The starting design is a nanobody modelled against a response regulator transcription factor from Actinomycetota, possibly a single domain of that protein.

Target: MQGETESAEEREFGLTPRERDVLRLVADGRTDRQIAEELFISVKTAGAHVSNILAKLGVRSRVQAATAAHRHELI

Starting nanobody: QVQLVESGGGLVQAGGSLRLSCAASGRTSSIYIMGWFRQAPGKEREIVGAISINFGSTYYADSVRGRVTISRDYAQNTVYLQMNSLKPEDTAVYYCAAKDRSSRRLGLGPSKYDYWGQGTQVTVSS

The two are predicted to dock like this:
Amino acid sequence: MQGETESAEEREFGLTPRERDVLRLVADGRTDRQIAEELFISVKTAGAHVSNILAKLGVRSRVQAATAAHRHELI
Amino acid sequence: QVQLVESGGGLVQAGGSLRLSCAASGRTSSIYIMGWFRQAPGKEREIVGAISINFGSTYYADSVRGRVTISRDYAQNTVYLQMNSLKPEDTAVYYCAAKDRSSRRLGLGPSKYDYWGQGTQVTVSS
Repeated sequence: MQGETESAEEREFGLTPRERDVLRLVADGRTDRQIAEELFISVKTAGAHVSNILAKLGVRSRVQAATAAHRHELI
Repeated sequence: QVQLVESGGGLVQAGGSLRLSCAASGRTSSIYIMGWFRQAPGKEREIVGAISINFGSTYYADSVRGRVTISRDYAQNTVYLQMNSLKPEDTAVYYCAAKDRSSRRLGLGPSKYDYWGQGTQVTVSS
């Protein structure tokens, strides 16, 4: 009988703490402008975070990112 | 509704420090930003700074940057404004304000905040 250990990458996908904050807001349906306001960053920076999150999760859309966030307990 | 109550105002000498508190009560679950504003006699109300309730990120106006810190107490729905190196021009009524996520008003101006406290006077003597 062998045990299984999930890798940190499978549970975290390499998300930084700030990217987890942004993903939480994406999952709540926030726009880049709303993310920028709540985190006190520029809209450009918020958009860059979203793009990086999509790439790290291997998804193409914010809806897919929200689904992945819940499926993998990232938030 | 949400009620905001400021405390901690008073008289302090220039160069001194003061800590203001803002206690939030009521239906606070949709509050996502709390801000501190001030209004001196004859002047318009202006932002001092703000904090993201859920993420802890902070914003400070240039006029106070480096002299104030906003923090929160998770356990008590309380936000603090620590003010150091106070100057006579910091004399004002200080207000706590909160943004409700349902209003969807973006920006830092006072018209973008949904709830307001009654204010607390800070007087800085020279």

Residues are numbered sequentially along each chain, not by an antibody scheme. All three binding loops meet a largely helical patch of the target. Nanobody Tyr32, Lys99 and the backbone of Gly107 make polar contacts with target Glu37, while Ser52 and Arg101 engage target Glu38. The target's Phe40, in a loop, is surrounded by nanobody Ile33, Ala50, Ser57, Tyr59 and Leu108, and nanobody Phe55 lies against the neighbouring helical surface.

All structures and outcomes here come from computation, not experiment. Every swap is in the nanobody, and each mutant is compared with the reference, the best design so far.

## Mutant 1

Tyr32, in CDR1, hydrogen-bonds to target Glu37 and rests against Glu37 and Glu38. Is complex formation predicted to be favoured or disfavoured by Tyr32→Gly?

Strongly disfavoured, and no reliable pose emerges. Glycine removes both the hydroxyl and the ring, and probably loosens the loop too.

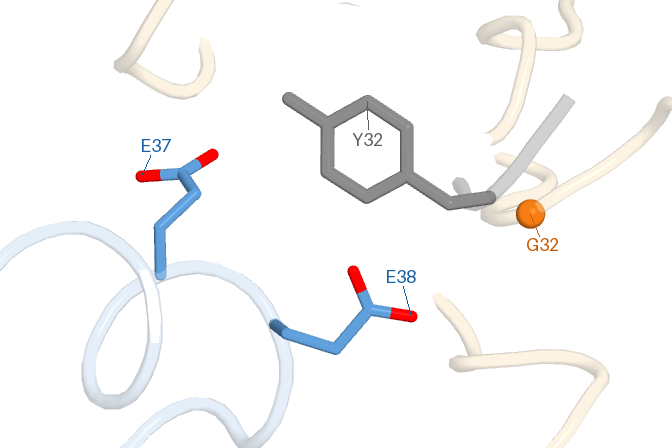
Tyr32→Gly beside target Glu37 and Glu38, with the old side chain in gray, the new residue in orange and target residues in blue. Throughout, dashed lines are the polar contacts of just the one model drawn; the description keeps to bonds found in a majority of the models.

## Mutant 2

Arg105, in CDR3, only grazes target Glu37. Is Arg105→Ser a gain, a loss or neutral for predicted binding?

A gain. Serine grazes Glu37 just as arginine did, so the contacts do not explain it. This mutant becomes the reference.

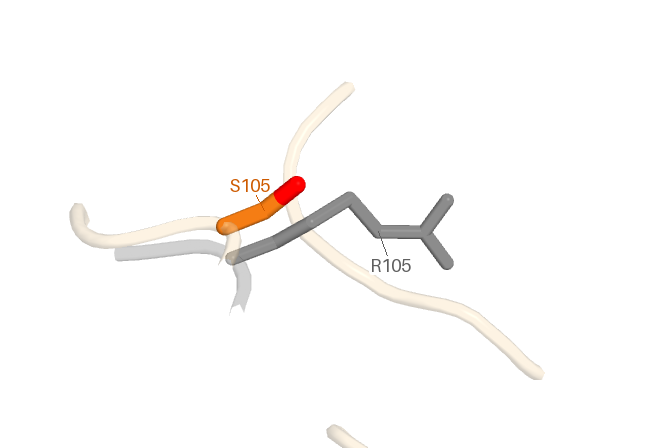
Arg105→Ser, with no target residue close enough to draw.

## Mutant 3

Tyr32 bonds to target Glu37, Ile33 touches Glu37 and Phe40, Tyr59 leans on Phe40, and Ser105 brushes Glu37. Do Tyr32→Phe, Ile33→Lys, Tyr59→Leu and Ser105→Ile give a tighter or looser predicted binder?

Far looser, without a dependable pose. Losing the tyrosine hydroxyl and placing a charge beside Phe40 are both plausible costs, but neither is tested alone.

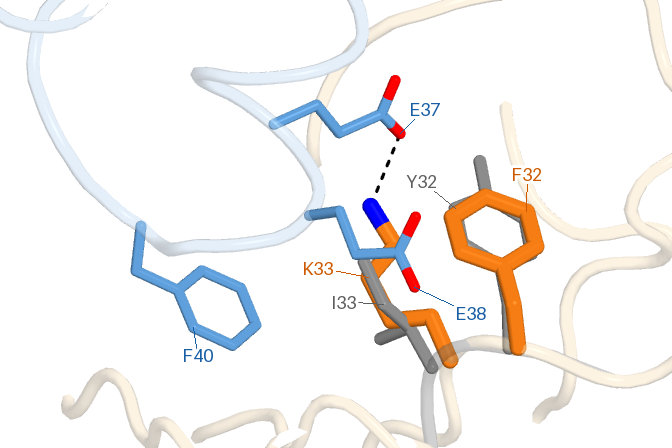
Ile33→Lys and Tyr32→Phe near target Glu37, Glu38 and Phe40.

## Mutant 4

Ser57, in CDR2, sits against target Leu39 and Phe40. Does the model favour or disfavour the complex with Ser57→Met?

It disfavours it. Methionine touches the same residues, so its longer, flexible chain may cost freedom of movement without earning a new partner.

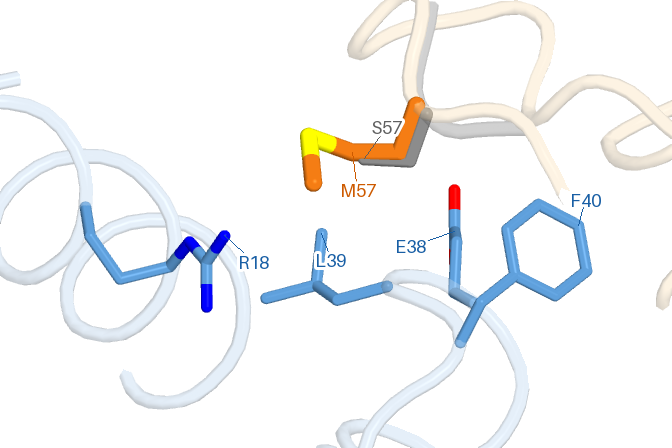
Ser57→Met with target Arg18, Glu38, Leu39 and Phe40.

## Mutant 5

In the reference, Leu106 of CDR3 lies against target Glu37. Does Leu106→Val count as a predicted gain, a loss or neither?

A loss, although valine touches target Arg33 as well as Glu37. The contacts give no clear reason; branching close to the backbone may suit this loop less well.

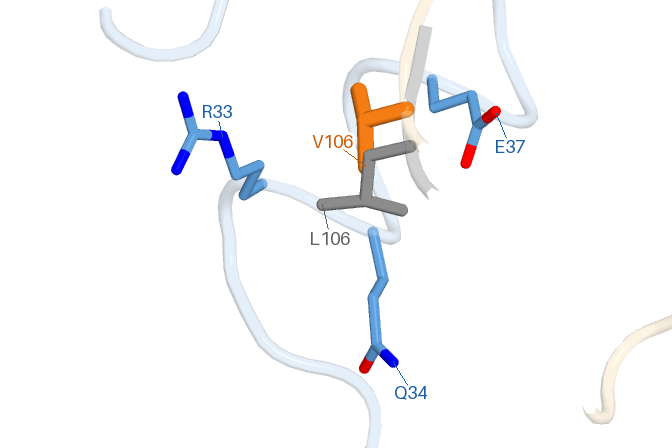
Leu106→Val beside target Arg33, Gln34 and Glu37.

## Mutant 6

Ile33 contacts target Glu37 and Phe40, Ile51 skims Phe40, Ser52 hydrogen-bonds to the Glu38 backbone, and Tyr59 rests on Phe40. Is binding expected to tighten or loosen with Ile33→Leu, Ile51→Val, Ser52→Thr and Tyr59→Lys?

To loosen greatly. The swapped positions keep their contacts and Thr52 adds one with Phe40, but nanobody Ser57 loses touch with target Leu39. The fit around Phe40 may be poorer, though no single swap can be blamed.

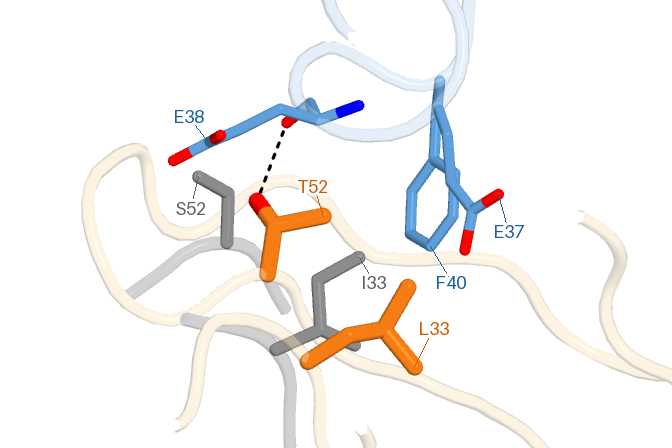
Ser52→Thr and Ile33→Leu near target Glu37, Glu38 and Phe40.

## Mutant 7

Ile33, in CDR1, spans target Glu37 and Phe40. Is the modelled complex favoured or disfavoured by Ile33→Val alone?

Heavily disfavoured. Valine, shorter by a methyl group, still meets Phe40 but no longer reaches Glu37. Isoleucine apparently fills the space between them closely.

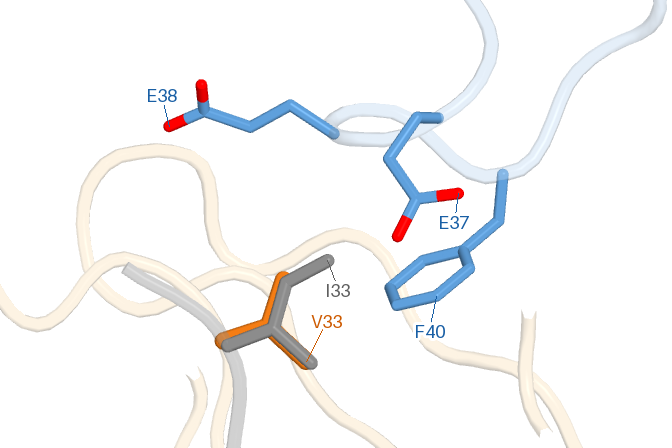
Ile33→Val with target Glu37, Glu38 and Phe40.

## Mutant 8

Tyr32 and Ser52 hydrogen-bond to target Glu37 and Glu38 respectively, Ser57 touches Leu39 and Phe40, and Thr58 grazes Phe40. Do Tyr32→Arg, Ser52→Arg, Ser57→Leu and Thr58→Phe add up to a predicted gain, a loss or no change?

A large loss, with no trustworthy placement on the target. Arginines might seem suited to glutamates, but a long chain at position 52 probably lacks room. The other swaps may contribute.

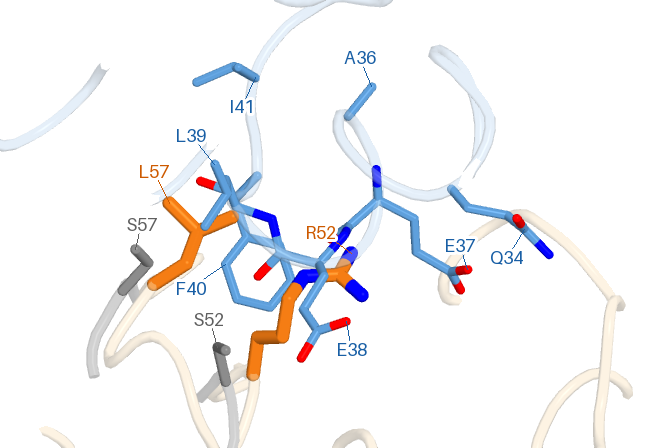
Ser57→Leu and Ser52→Arg laid onto the earlier design's pose, near target Glu37, Glu38, Leu39 and Phe40.

## Mutant 9

Tyr32 bonds to target Glu37, and Tyr59 meets Phe40. Phe55 covers target Asp21, Arg24, Leu25, Glu38 and Leu39, while Arg101 forms a salt bridge with Glu38 and lies against the like-charged Arg30. Is the mutant with Tyr32→Lys, Phe55→Ala, Tyr59→Leu and Arg101→Glu predicted to be tighter or looser?

Much looser, and its pose is uncertain. Glu101 could relieve repulsion from Arg30 but would face the negative Glu38. Stripping away three aromatic rings probably hurts as well.

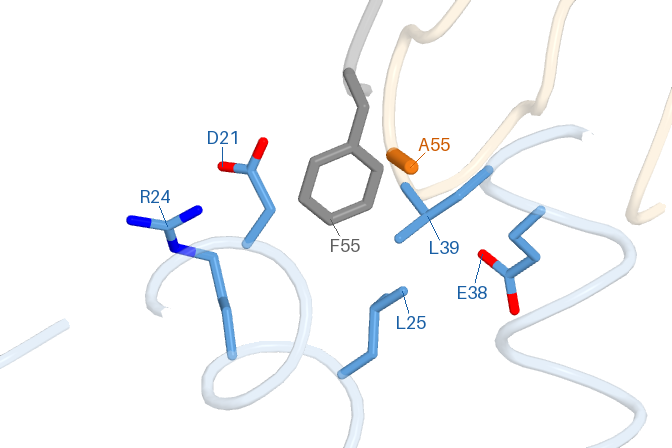
Phe55→Ala with target Asp21, Arg24, Leu25, Glu38 and Leu39.

## Mutant 10

Tyr32 and Ile33 both contact target Glu37, Ile33 and Tyr59 flank Phe40, and Arg101 pairs with Glu38. Do Tyr32→Arg, Ile33→Ser, Tyr59→Phe and Arg101→Tyr favour or disfavour the computed complex?

They strongly disfavour it, leaving no convincing pose. Shrinking Ile33 is already costly by itself, and tyrosine at 101 cannot form a salt bridge, so several causes are possible.

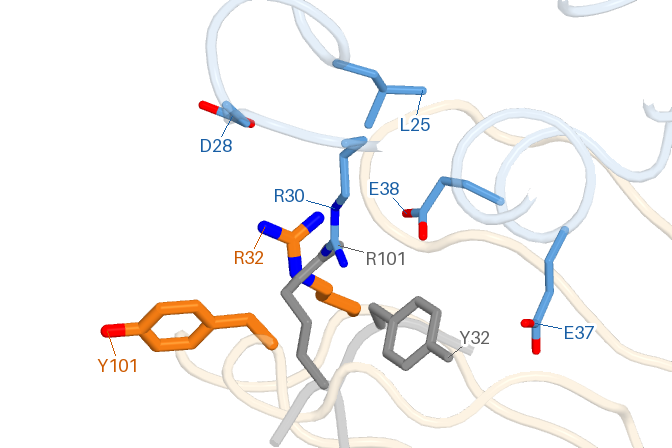
Tyr32→Arg and Arg101→Tyr near target Arg30, Glu37 and Glu38.

## Mutant 11

Asn54, in CDR2, makes only glancing contact with target Glu38. Is Asn54→Ser expected to be a gain, a loss or neutral?

About neutral. Serine is equally distant, and neither short polar side chain seems to contribute much. The reference keeps Asn54.

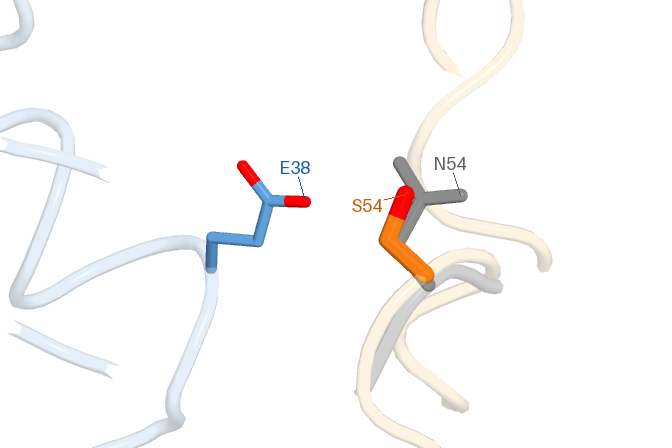
Asn54→Ser beside target Glu38.

## Mutant 12

Arg104, in CDR3, has no lasting contact with the target. Does Arg104→Gly make a tighter or looser binder in the model?

Tighter. Glycine makes no steady contact either, so any benefit is presumably indirect, perhaps through the shape the loop can adopt. The new reference carries Gly104 and Ser105.

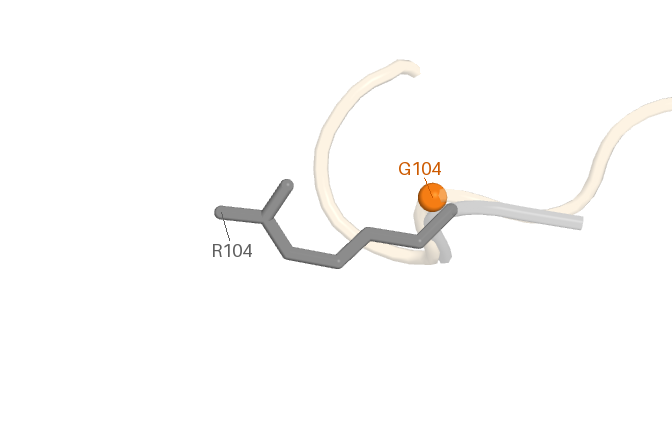
Arg104→Gly, with no target residue near enough to show.

## Mutant 13

Ile33, Ala50 and Ser57 all touch target Phe40, and Phe55 lies on the patch around Leu25. Is complex formation predicted to be helped or hindered by Ile33→Lys, Ala50→Tyr, Phe55→Tyr and Ser57→Gln?

Greatly hindered, and the nanobody cannot be placed with confidence. A charge at 33 and a large ring at 50 could both disrupt the nonpolar space Phe40 occupies, though the effects cannot be separated.

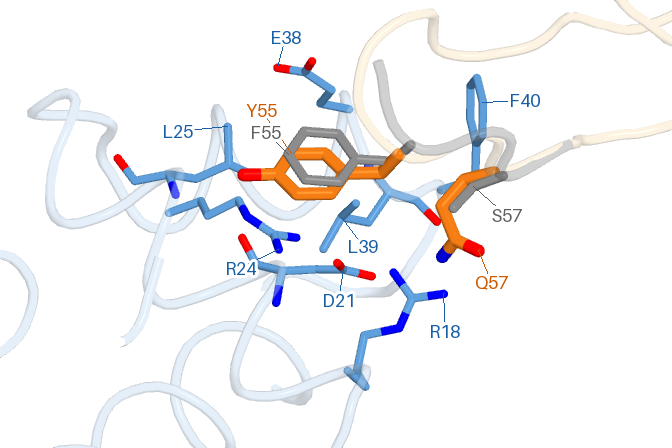
Phe55→Tyr and Ser57→Gln laid onto the earlier design's pose, near target Asp21, Arg24, Leu25, Leu39 and Phe40.

## Mutant 14

Ser57 touches target Leu39 and Phe40, Lys99 forms a salt bridge with Glu37, Ser105 grazes Glu37, and Leu106 here lies along target Arg33, Gln34 and Glu37. Are Ser57→Pro, Lys99→Arg, Ser105→Arg and Leu106→Arg together a predicted gain, a loss or neutral?

A heavy loss, with no reliable pose. Proline may distort CDR2, and Arg106 would bring positive charge close to the target's Arg33. Both explanations remain conjecture.

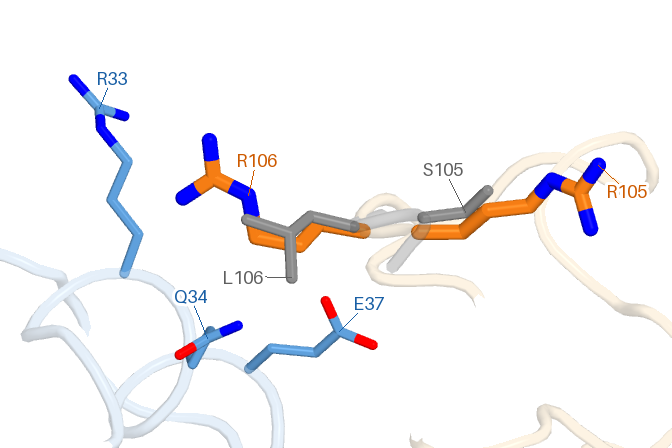
Leu106→Arg and Ser105→Arg laid onto the earlier design's pose, beside target Arg33, Gln34 and Glu37.

## Mutant 15

Lys99, in CDR3, pairs its charge with target Glu37. Is predicted binding tighter or looser with Lys99→Arg alone?

Looser, even though the salt bridge survives. Arginine's broader tip may fit less easily among the other groups gathered around Glu37.

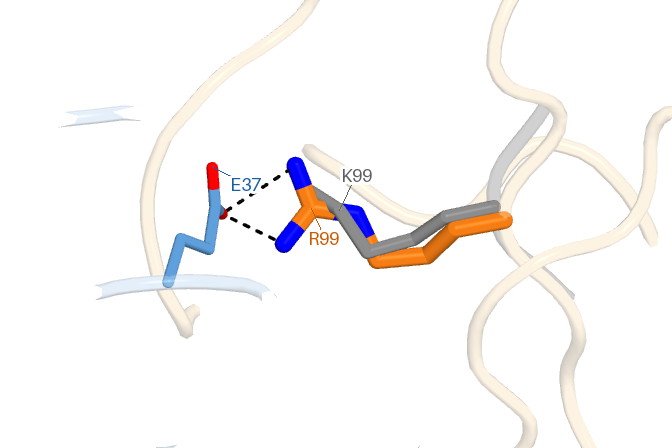
Lys99→Arg with target Glu37.

## Mutant 16

Ile51 and Thr58 skim target Phe40, Ser57 meets Leu39 and Phe40, and Arg101 bridges to Glu38. Does the model favour or disfavour the combination of Ile51→Pro, Ser57→Thr, Thr58→Val and Arg101→Lys?

It sharply disfavours it and finds no credible pose. Proline lacks a backbone NH and could disturb the strand leading into CDR2, but its effect is not isolated.

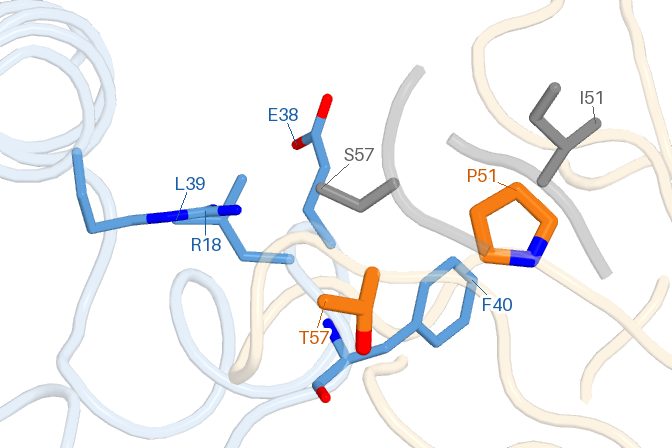
Ser57→Thr and Ile51→Pro laid onto the earlier design's pose, near target Glu38, Leu39 and Phe40.

## Mutant 17

Ser57 rests against target Leu39 and Phe40 without hydrogen-bonding to them. Is Ser57→Ala a gain, a loss or neutral for modelled binding?

Roughly neutral. Alanine keeps both contacts, suggesting that the serine hydroxyl adds little. The reference retains Ser57.

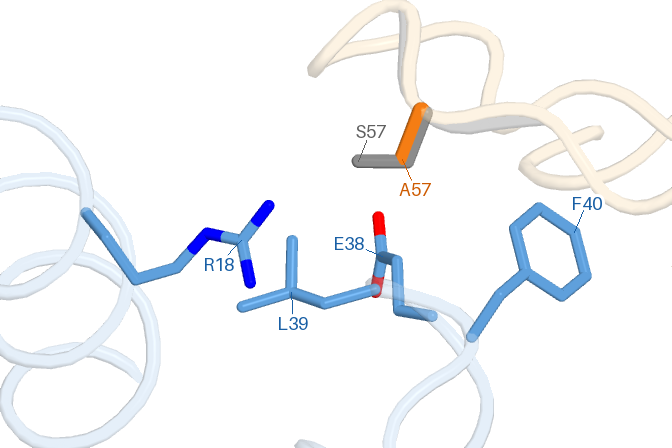
Ser57→Ala with target Arg18, Glu38, Leu39 and Phe40.

## Mutant 18

Asn54 grazes target Glu38, Ser57 touches Leu39 and Phe40, Ser105 brushes Glu37, and Gly109 has no steady partner. Do Asn54→Arg, Ser57→Tyr, Ser105→Arg and Gly109→Glu yield a tighter or looser predicted binder?

Tighter, and all four swaps enter the reference. Arg54 forms a salt bridge with target Asp28. Tyr57 keeps Leu39 and Phe40 while also touching and hydrogen-bonding to target Asp21, which methionine did not do. Arg105 only grazes Glu37, and Glu109 makes no steady contact.

Meanwhile, Ser52 loses its hydrogen bond to the Glu38 backbone and Phe55 loses contact with Leu39. The new bonds to the aspartates plausibly outweigh these losses, but no swap can take sole credit.

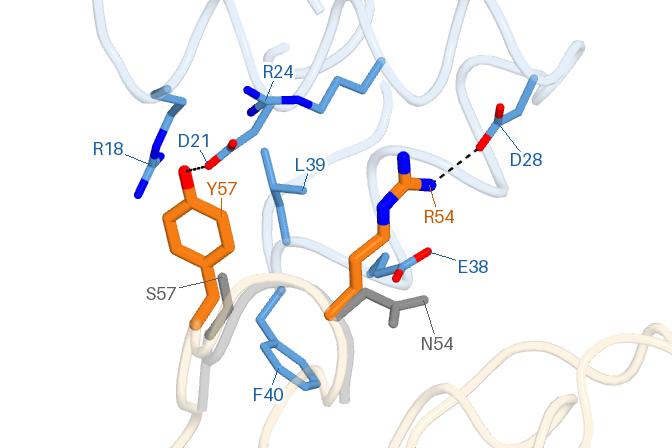
Ser57→Tyr and Asn54→Arg near target Asp21, Asp28, Leu39 and Phe40.

## Mutant 19

Ala50 touches target Phe40, Ser52 rests on Glu38, Phe55 covers Asp21, Arg24, Leu25 and Glu38, and Arg105 grazes Glu37. Is the predicted complex favoured or disfavoured by Ala50→Gln, Ser52→Gly, Phe55→Tyr and Arg105→Asn?

Strongly disfavoured, with no dependable pose. As in mutant 13, position 50 grows and position 55 gains a hydroxyl. Crowding near Phe40 or a polar group near Leu25 could be responsible, as could the other swaps.

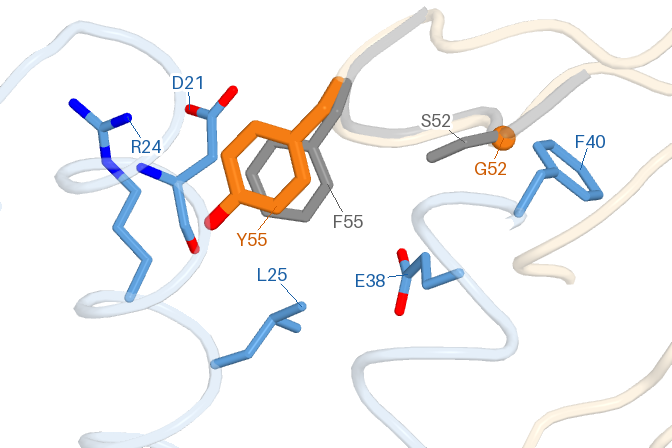
Phe55→Tyr and Ser52→Gly laid onto the earlier design's pose, near target Asp21, Arg24, Leu25, Glu38 and Phe40.

## The best design and what the target wants

Mutant 18 is the best overall, predicted to bind far better than the start and with a confidently modelled interface. It carries Asn54→Arg, Ser57→Tyr, Arg104→Gly and Gly109→Glu, while position 105 has returned to its original arginine.

Final nanobody: QVQLVESGGGLVQAGGSLRLSCAASGRTSSIYIMGWFRQAPGKEREIVGAISIRFGYTYYADSVRGRVTISRDYAQNTVYLQMNSLKPEDTAVYYCAAKDRSSGRLGLEPSKYDYWGQGTQVTVSS

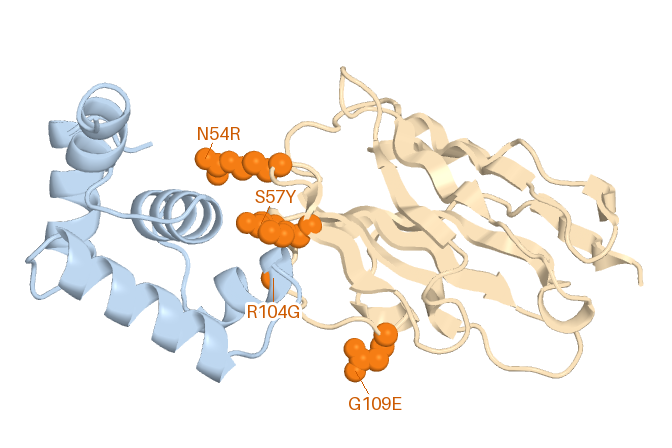
The final complex, with the target in pale blue, the nanobody in pale orange and side chains that differ from the start as orange spheres.

The predictions favour a closely fitted set of partners for target Glu37: a hydrogen-bonding tyrosine at nanobody position 32, isoleucine at 33, lysine at 99, leucine at 106 and the backbone of Gly107. Even conservative swaps at 33, 99 and 106 lower predicted binding, so shape appears to matter as well as chemical class.

Target Phe40 is best accommodated by the largely nonpolar lining of Ile33, Ala50, Tyr57, Tyr59 and Leu108. The best design also keeps Phe55 over target Leu25, and the small Ser52 and positive Arg101 at target Glu38, although these positions are changed only in combinations.

At the edge of the site, the predictions favour a design with side chains long enough to reach the target's aspartates: Arg54 to Asp28 and Tyr57 to Asp21. Glycine is preferred to arginine at 104, for reasons the contacts do not reveal. They argue against removing the Tyr32 side chain, shortening Ile33 or adding bulk at 57 that finds no new partner, and, less certainly, against prolines in CDR2 and charged or bulky residues at 33 and 50 beside Phe40.